# Designing a minibinder against a DinB-like protein

The target is a DinB-like domain-containing protein from the Bacteroidota/Chlorobiota group.

Target sequence: MDQFGYLVDEITALRTVVDGLPDEILGGRPEPDALTMKELYGAIATLDAEVRRTRVDRIVDEEEPDLAPVDVDAEVYDAGWNDRAIDDILQEVKGARRALTERLETLPLDAWHRAATLEDETLTLFGLVHRMTKNDFQRLRDLGYRLHGAHLSEDDEPLPT

Starting binder sequence: GEVINALIKLGRVLEDKGYDVEEAKRVLKKYFNDDDAEEIIEILQDPDKENKIEKLRELMNSRTNKKQKVVLFLILIDVKYN

Here is the predicted structure of the unmutated complex.
Amino acid sequence: MDQFGYLVDEITALRTVVDGLPDEILGGRPEPDALTMKELYGAIATLDAEVRRTRVDRIVDEEEPDLAPVDVDAEVYDAGWNDRAIDDILQEVKGARRALTERLETLPLDAWHRAATLEDETLTLFGLVHRMTKNDFQRLRDLGYRLHGAHLSEDDEPLPT
Amino acid sequence: GEVINALIKLGRVLEDKGYDVEEAKRVLKKYFNDDDAEEIIEILQDPDKENKIEKLRELMNSRTNKKQKVVLFLILIDVKYN
Repeated sequence: MDQFGYLVDEITALRTVVDGLPDEILGGRPEPDALTMKELYGAIATLDAEVRRTRVDRIVDEEEPDLAPVDVDAEVYDAGWNDRAIDDILQEVKGARRALTERLETLPLDAWHRAATLEDETLTLFGLVHRMTKNDFQRLRDLGYRLHGAHLSEDDEPLPT
Repeated sequence: GEVINALIKLGRVLEDKGYDVEEAKRVLKKYFNDDDAEEIIEILQDPDKENKIEKLRELMNSRTNKKQKVVLFLILIDVKYN
């Protein structure tokens, strides 16, 4: 459970690496089909604020709902994220995760055993949150690789003697 | 380039569970001096997951070099989520 709430700390830890990068880098596409860095952050925020929040609310309020699959990357691609300041995007990412975490923390234990169907698989809320955590790992790793590849202009000195 | 390839290789070593210490050391030395690379390896060998996370976070926060911060971040999320 602690793992889910720690995303805010991970995003905060990367902020100093993100600050100072020019918009051409933050909004640049490495390939025509790839998300920009701003869109990668936008996808995380959209997942938490819209997709994941809706799924949590439905599994709590409905009996075995059939959850629609969502292609969040397609949703955020060229959807206006590149026109926003990176600091505003980062605040939205953190706020969305805090709100989702608070929602989950208020749920009684029996809510966690409620089931839903996603892509023909039956999952409890436990199972759903486990999938969210695995997806978070993949997205954080991809973000880390993208940030490393941005060729941060303040290269480290050669190894100290 | 070569830095990105080394980072991808470090990620694969961490994902395979159980560290080949010499391989991890080789990759870490692309980013850290010998003393710092050894410190990171010692942290990763700690059996207490929460202690590893805390020490990696402290080490990441103490760095001013942005490439080193990103490498430590990637190590941290691997420890946390695997």

All structures and effects here are computed, not measured, with each effect obtained by comparing predicted interfaces.

## The middle of binder helix 5

The first variant is R57Q+F73Q. Binder Arg57 touches target Asp9, and Phe73 lies against target Glu10, Leu14, Leu140 and Gly144. The predicted effect is strongly negative, leaving no reliable binding pose. Polar glutamine probably suits the two leucines poorly, though either edit could be responsible.

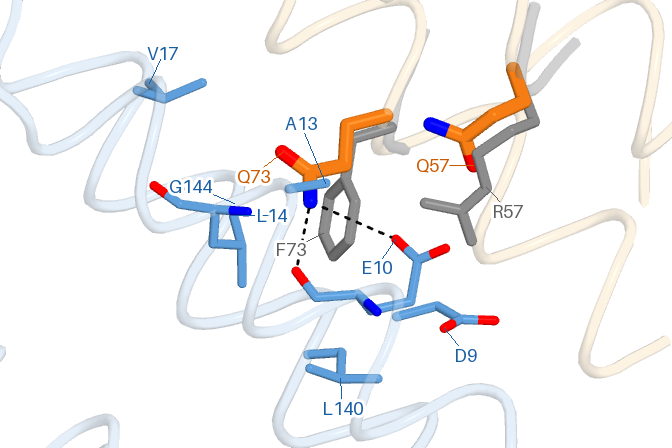
R57Q+F73Q near target Asp9, Glu10, Leu14 and Leu140, with old side chains gray, new ones orange and target residues blue. These views use one predicted model apiece and draw its polar contacts as dashes; the text counts only contacts that most of the models share.

L74T replaces a leucine that rests on target Arg141, Gly144 and Tyr145. This is expected to reduce affinity sharply, and the binder's placement becomes uncertain. Threonine is shorter and partly polar, so it may leave this surface poorly covered.

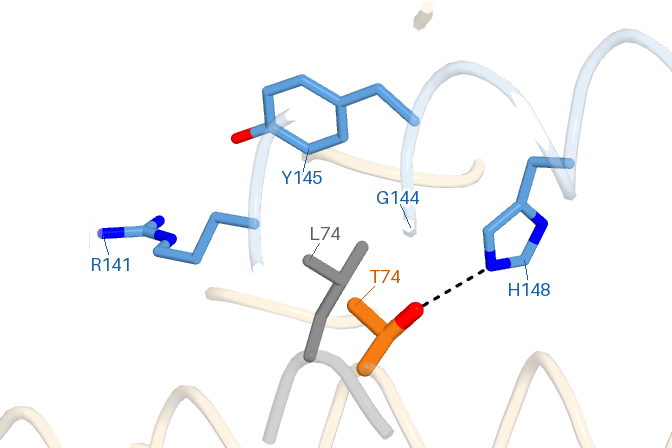
L74T beside target Arg141, Gly144 and Tyr145.

L74W puts a large aromatic ring at the same site. Again the predicted effect is very negative, with no dependable pose. Although target Gly144 has no side chain, the space above it may be too tight for tryptophan.

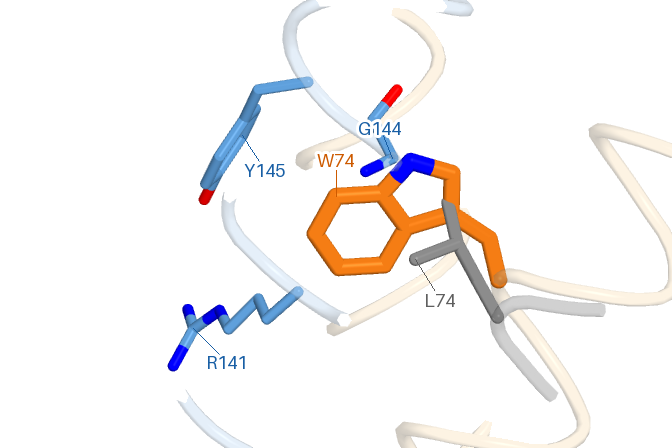
L74W with target Arg141, Gly144 and Tyr145.

L74V exchanges that leucine for a smaller hydrocarbon. It too is expected to reduce affinity greatly, and no clear pose emerges. Hydrophobicity alone seems insufficient: valine reaches less far, and its branching next to the backbone is less favorable in a helix.

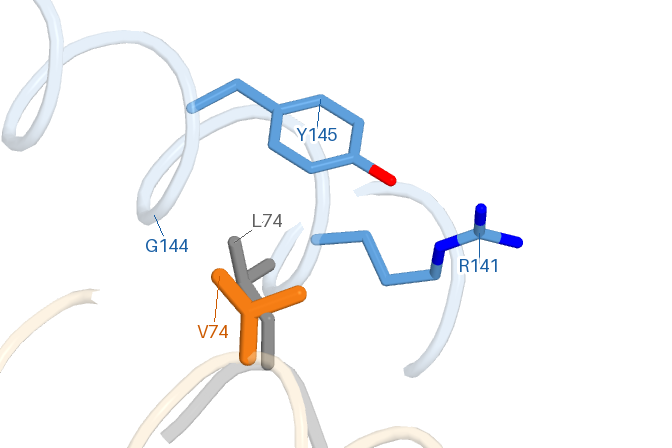
L74V facing target Arg141, Gly144 and Tyr145.

## The start of helix 5 and its neighbors

In N65F+K67S, binder loop residue Asn65 starts out against target Asp156, while Lys67 grazes target Leu152 and Asp156. The predicted effect is negative. The binder adopts a different pose, with Phe65 on target Leu109 and Ser67 making no lasting contact. An exposed aromatic ring may favor another patch, but the edits cannot be separated.

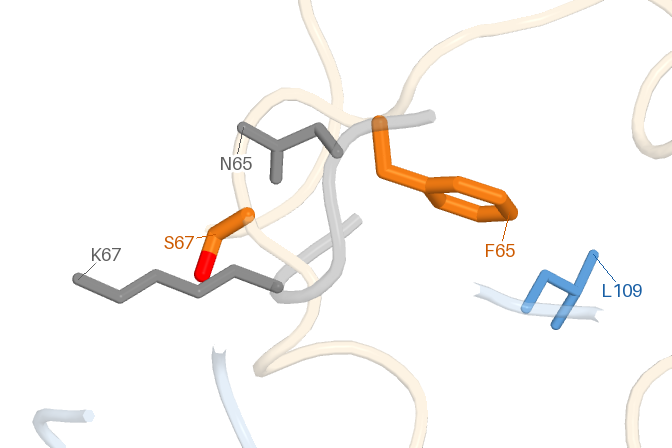
N65F+K67S and target Leu109, with the old binder overlaid on the new pose.

V3I+F73L alters Val3, which touches target His148 from binder helix 1, and Phe73, on target Leu14 and Leu140. A steep drop in affinity is expected, and the pose is unresolved. Leucine may not replace the ring's broad surface, although V3I could also contribute.

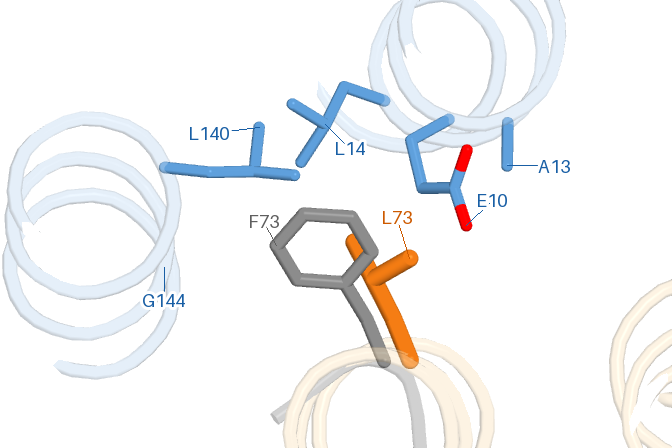
F73L near target Glu10, Leu14, Leu140 and Gly144.

I4L+K67R changes two residues at the margin: Ile4 brushes target His148, and Lys67 brushes target Leu152 and Asp156. The pair is expected to enhance affinity and becomes the best design so far. Leu4 settles on target Tyr145 and His148, which binder Leu7 leaves. Arg67 lies against target His151 and Leu152 and hydrogen-bonds to the Glu157 backbone, while binder Gln68 gains target Pro160. Both new side chains plausibly help, by turning glancing contacts into firmer ones.

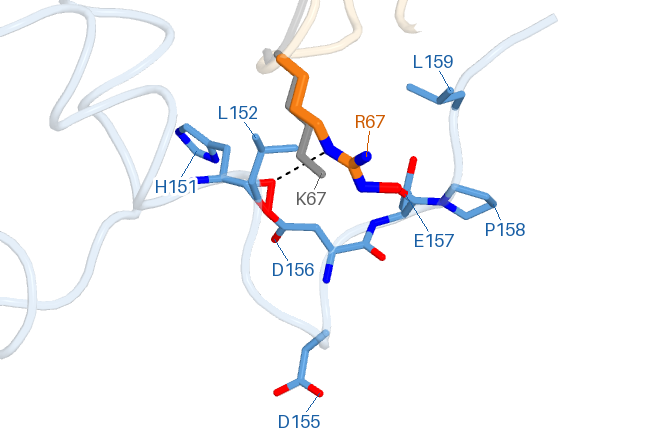
K67R among target His151, Leu152, Asp156 and Glu157.

R67V+F73R replaces that arginine, with its bond to the target's Glu157 backbone, and the ring on target Leu14 and Leu140. Here the predicted effect is severely negative, without a credible pose. Valine's side chain cannot hydrogen-bond, and Arg73 would bring charge to the leucines, so either edit could be costly.

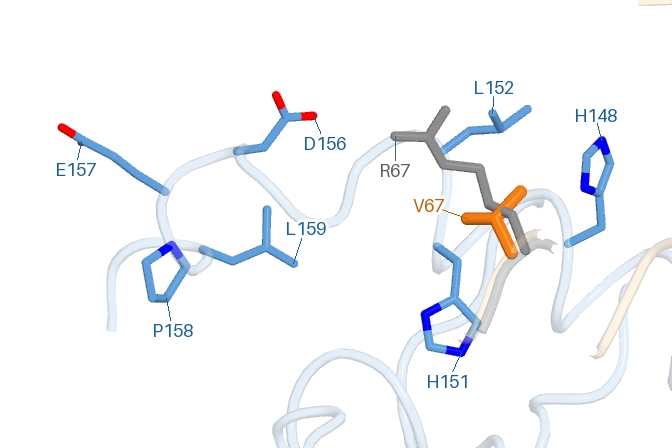
R67V near target His151, Leu152 and Glu157.

## Along the face of helix 5

V70Y+D78E enlarges Val70, which sits among target Val17, Gly144, Leu147 and His148, and Asp78, which only skims target Phe137. Affinity is expected to fall substantially, and no convincing pose remains. Crowding by tyrosine is the likelier cause, though it is not tested alone.

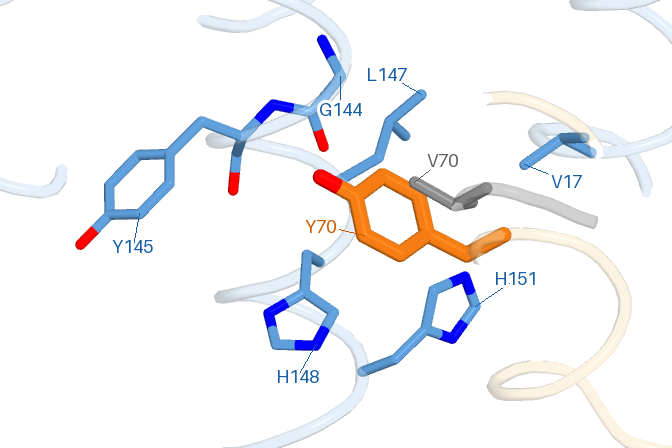
V70Y surrounded by target Val17, Gly144, Leu147 and His148.

In N5D+I77L, Asn5 of helix 1 hydrogen-bonds to target Tyr145, and Ile77 covers target Phe137, Leu140 and Arg141. The predicted effect is about neutral, so the pair is not kept. Both new residues retain their partners, but binder Gln68, Phe73 and Tyr81 lose target Pro160, Gly144 and Leu140, respectively. Similar side-chain sizes probably explain the tolerance.

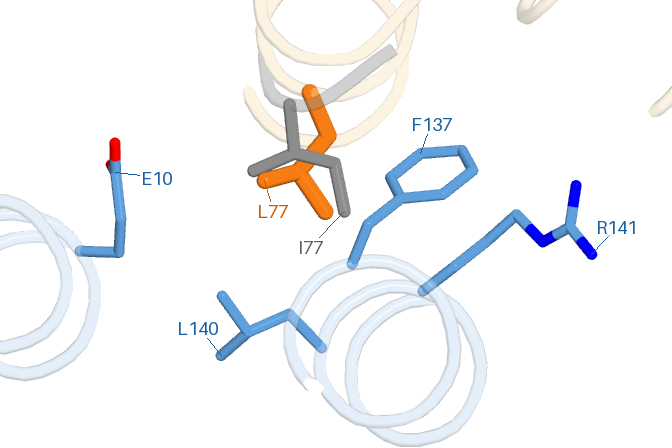
I77L against target Phe137, Leu140 and Arg141.

K66F+I77M edits the same isoleucine along with Lys66, which touches target His151 and hydrogen-bonds to the Asp19 backbone. This combination is expected to reduce affinity markedly, with no trustworthy pose. Phenylalanine cannot make lysine's hydrogen bond, and flexible methionine may fit less snugly, but their shares are unknown.

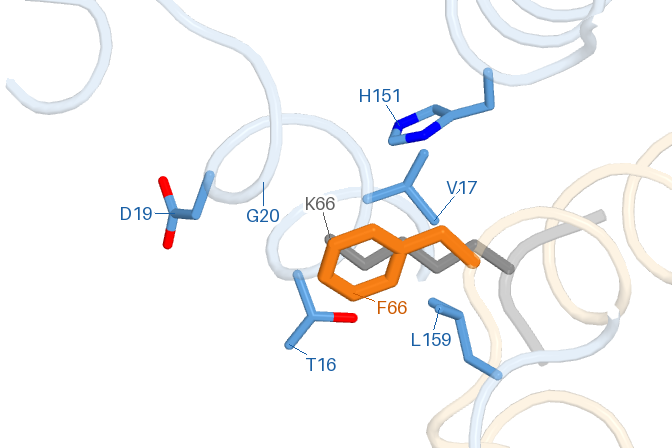
K66F near target Thr16, Asp19 and His151.

N65R+L74R replaces Asn65, now just within reach of target Glu157 and Pro160, and Leu74, on target Arg141 and Gly144. The predicted effect is heavily negative, and the binder finds no definite position. Arg74 would place positive charge beside target Arg141. Since the other replacements of Leu74 fare similarly, losing leucine's shape may be explanation enough.

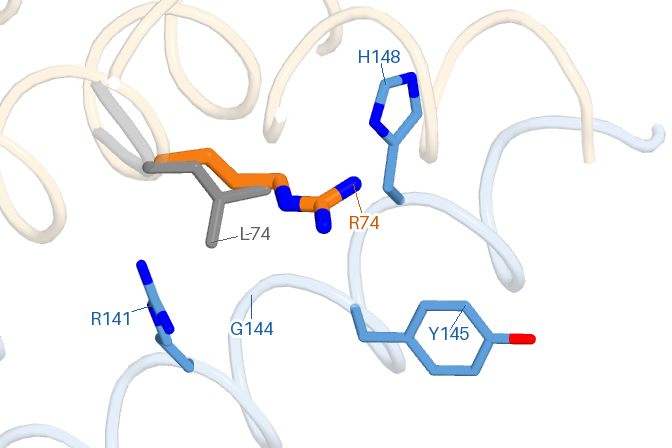
L74R next to target Arg141, Gly144 and Tyr145.

## Helix 1 and the periphery

N5D+I8V concerns two neighbors of target Tyr145: Asn5 hydrogen-bonds to it and Ile8 leans on it. The predicted effect is positive, making this the best design so far. Asp5 and Val8 preserve those interactions, and binder Gln68 loses target Pro160, so the contacts do not explain the gain. Aspartate may accept the hydrogen bond more strongly, but N5D gave no net benefit alongside I77L, and neither edit can be credited alone.

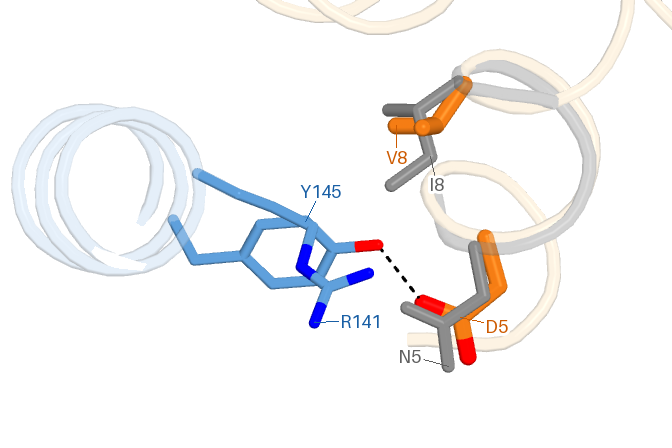
N5D+I8V near target Arg141 and Tyr145.

D36G+E50T changes Asp36 in helix 3, which has no persistent target contact, and Glu50 in helix 4, which grazes target Tyr6. Expected affinity is essentially unchanged, and the edits are dropped. Neither new residue engages the target steadily, suggesting that these positions contribute little.

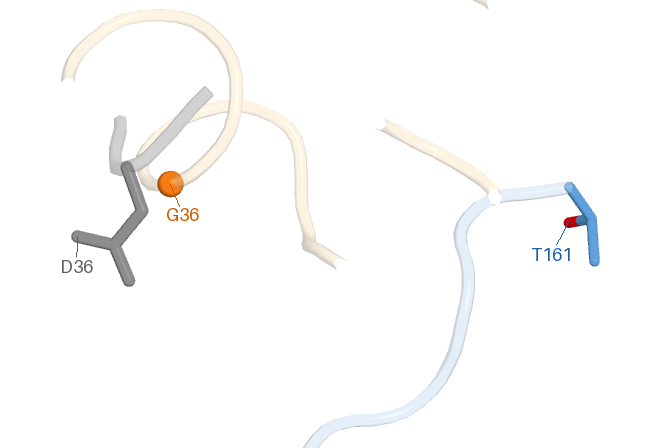
D36G shown with target Thr161.

## The end of helix 5 and the supporting fold

K80R replaces a lysine that, in the best design so far, rests on target Tyr6. This single edit is expected to enhance affinity and is carried forward. Arg80 keeps Tyr6 and forms a salt bridge with target Glu10, as Lys80 did in the starting design, while binder Val8 loses target Tyr145. Arginine's broad guanidinium group probably holds the glutamate more readily.

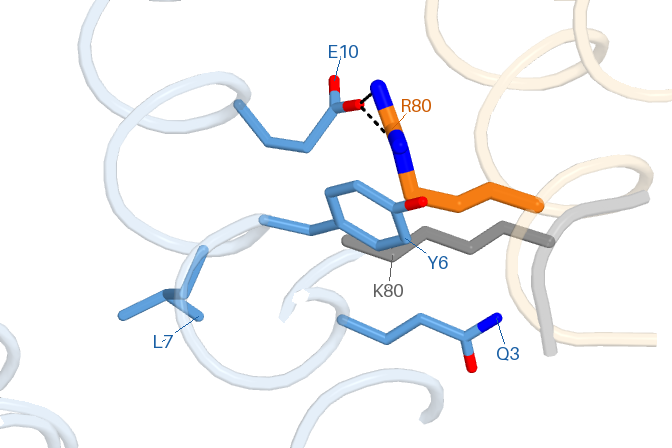
K80R beside target Tyr6 and Glu10.

V13G removes a helix 1 side chain that has no regular contact with the target. The predicted effect is negative. Gly13 makes no steady contact either, so the cause is probably indirect: glycine can loosen a helix and its packing within the binder.

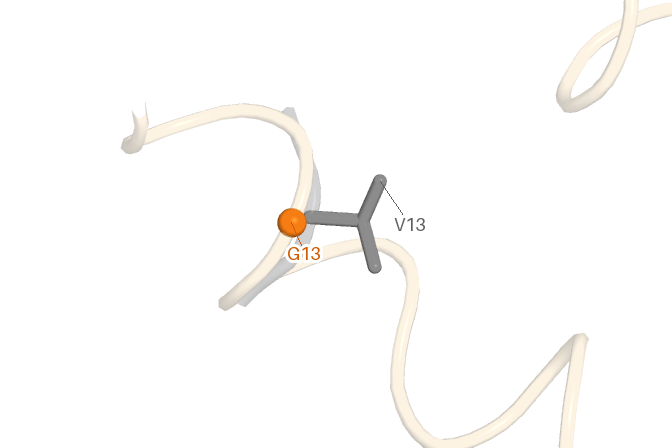
V13G, with no target residue close enough to draw.

D5L+R80M replaces Asp5, hydrogen-bonded to target Tyr145, and Arg80, which touches target Tyr6 and pairs with Glu10. A large reduction in affinity is expected. Leu5 hardly reaches Tyr145, and Met80 touches target Tyr6, Glu10 and Phe137 without a salt bridge. Binder Lys66 and Tyr81 gain target Val17 and Lys134, while Arg57, Tyr81 and Asn82 lose target Ala13, Leu140 and Phe137, respectively. The new packing apparently cannot make up for the lost polar bonds.

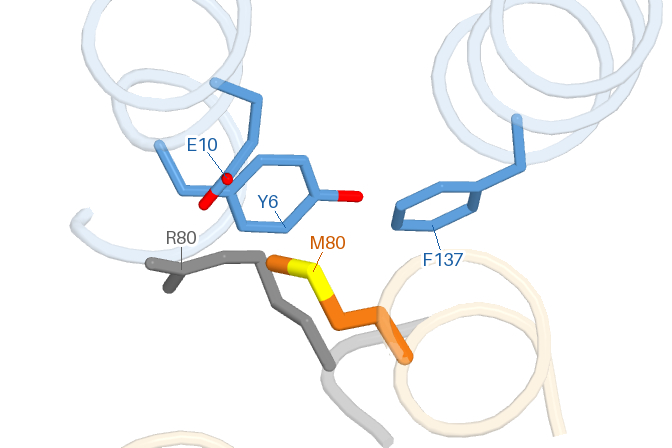
R80M with target Tyr6, Glu10 and Phe137.

## What the target wants

The best design overall carries I4L+N5D+I8V+K67R+K80R. Its interface is modelled with confidence, and its predicted affinity is far above that of the start.

Final binder sequence: GEVLDALVKLGRVLEDKGYDVEEAKRVLKKYFNDDDAEEIIEILQDPDKENKIEKLRELMNSRTNKRQKVVLFLILIDVRYN

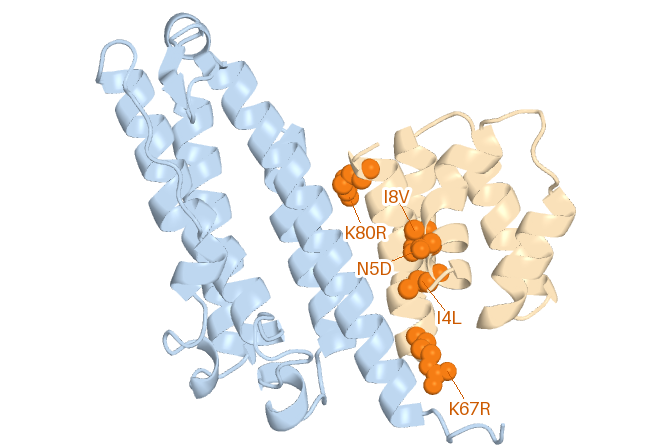
The final complex, with the target pale blue, the binder pale orange and side chains that differ from the start as orange spheres.

The predictions favor a closely fitted hydrophobic stripe on binder helix 5: compact Val70 by target Val17 and Leu147, aromatic Phe73 on target Leu14 and Leu140, Leu74 over target Gly144, and isoleucine or leucine at binder position 77 against target Phe137. The evidence is firmest for Leu74, the only one of these edited alone. Binder Tyr81 extends the stripe but is untested.

Around it, the predictions favor arginine at binder position 80 for target Glu10 and, less certainly, arginine at 67 by target Leu152 and lysine at 66 to hydrogen-bond with the target backbone. On binder helix 1, they favor Leu4 against target Tyr145 and His148, and a hydrogen-bonding residue at position 5.

They argue against resizing the stripe's side chains or making them polar, trading polar bonds at the rim for hydrophobic contact, and putting glycine at binder position 13.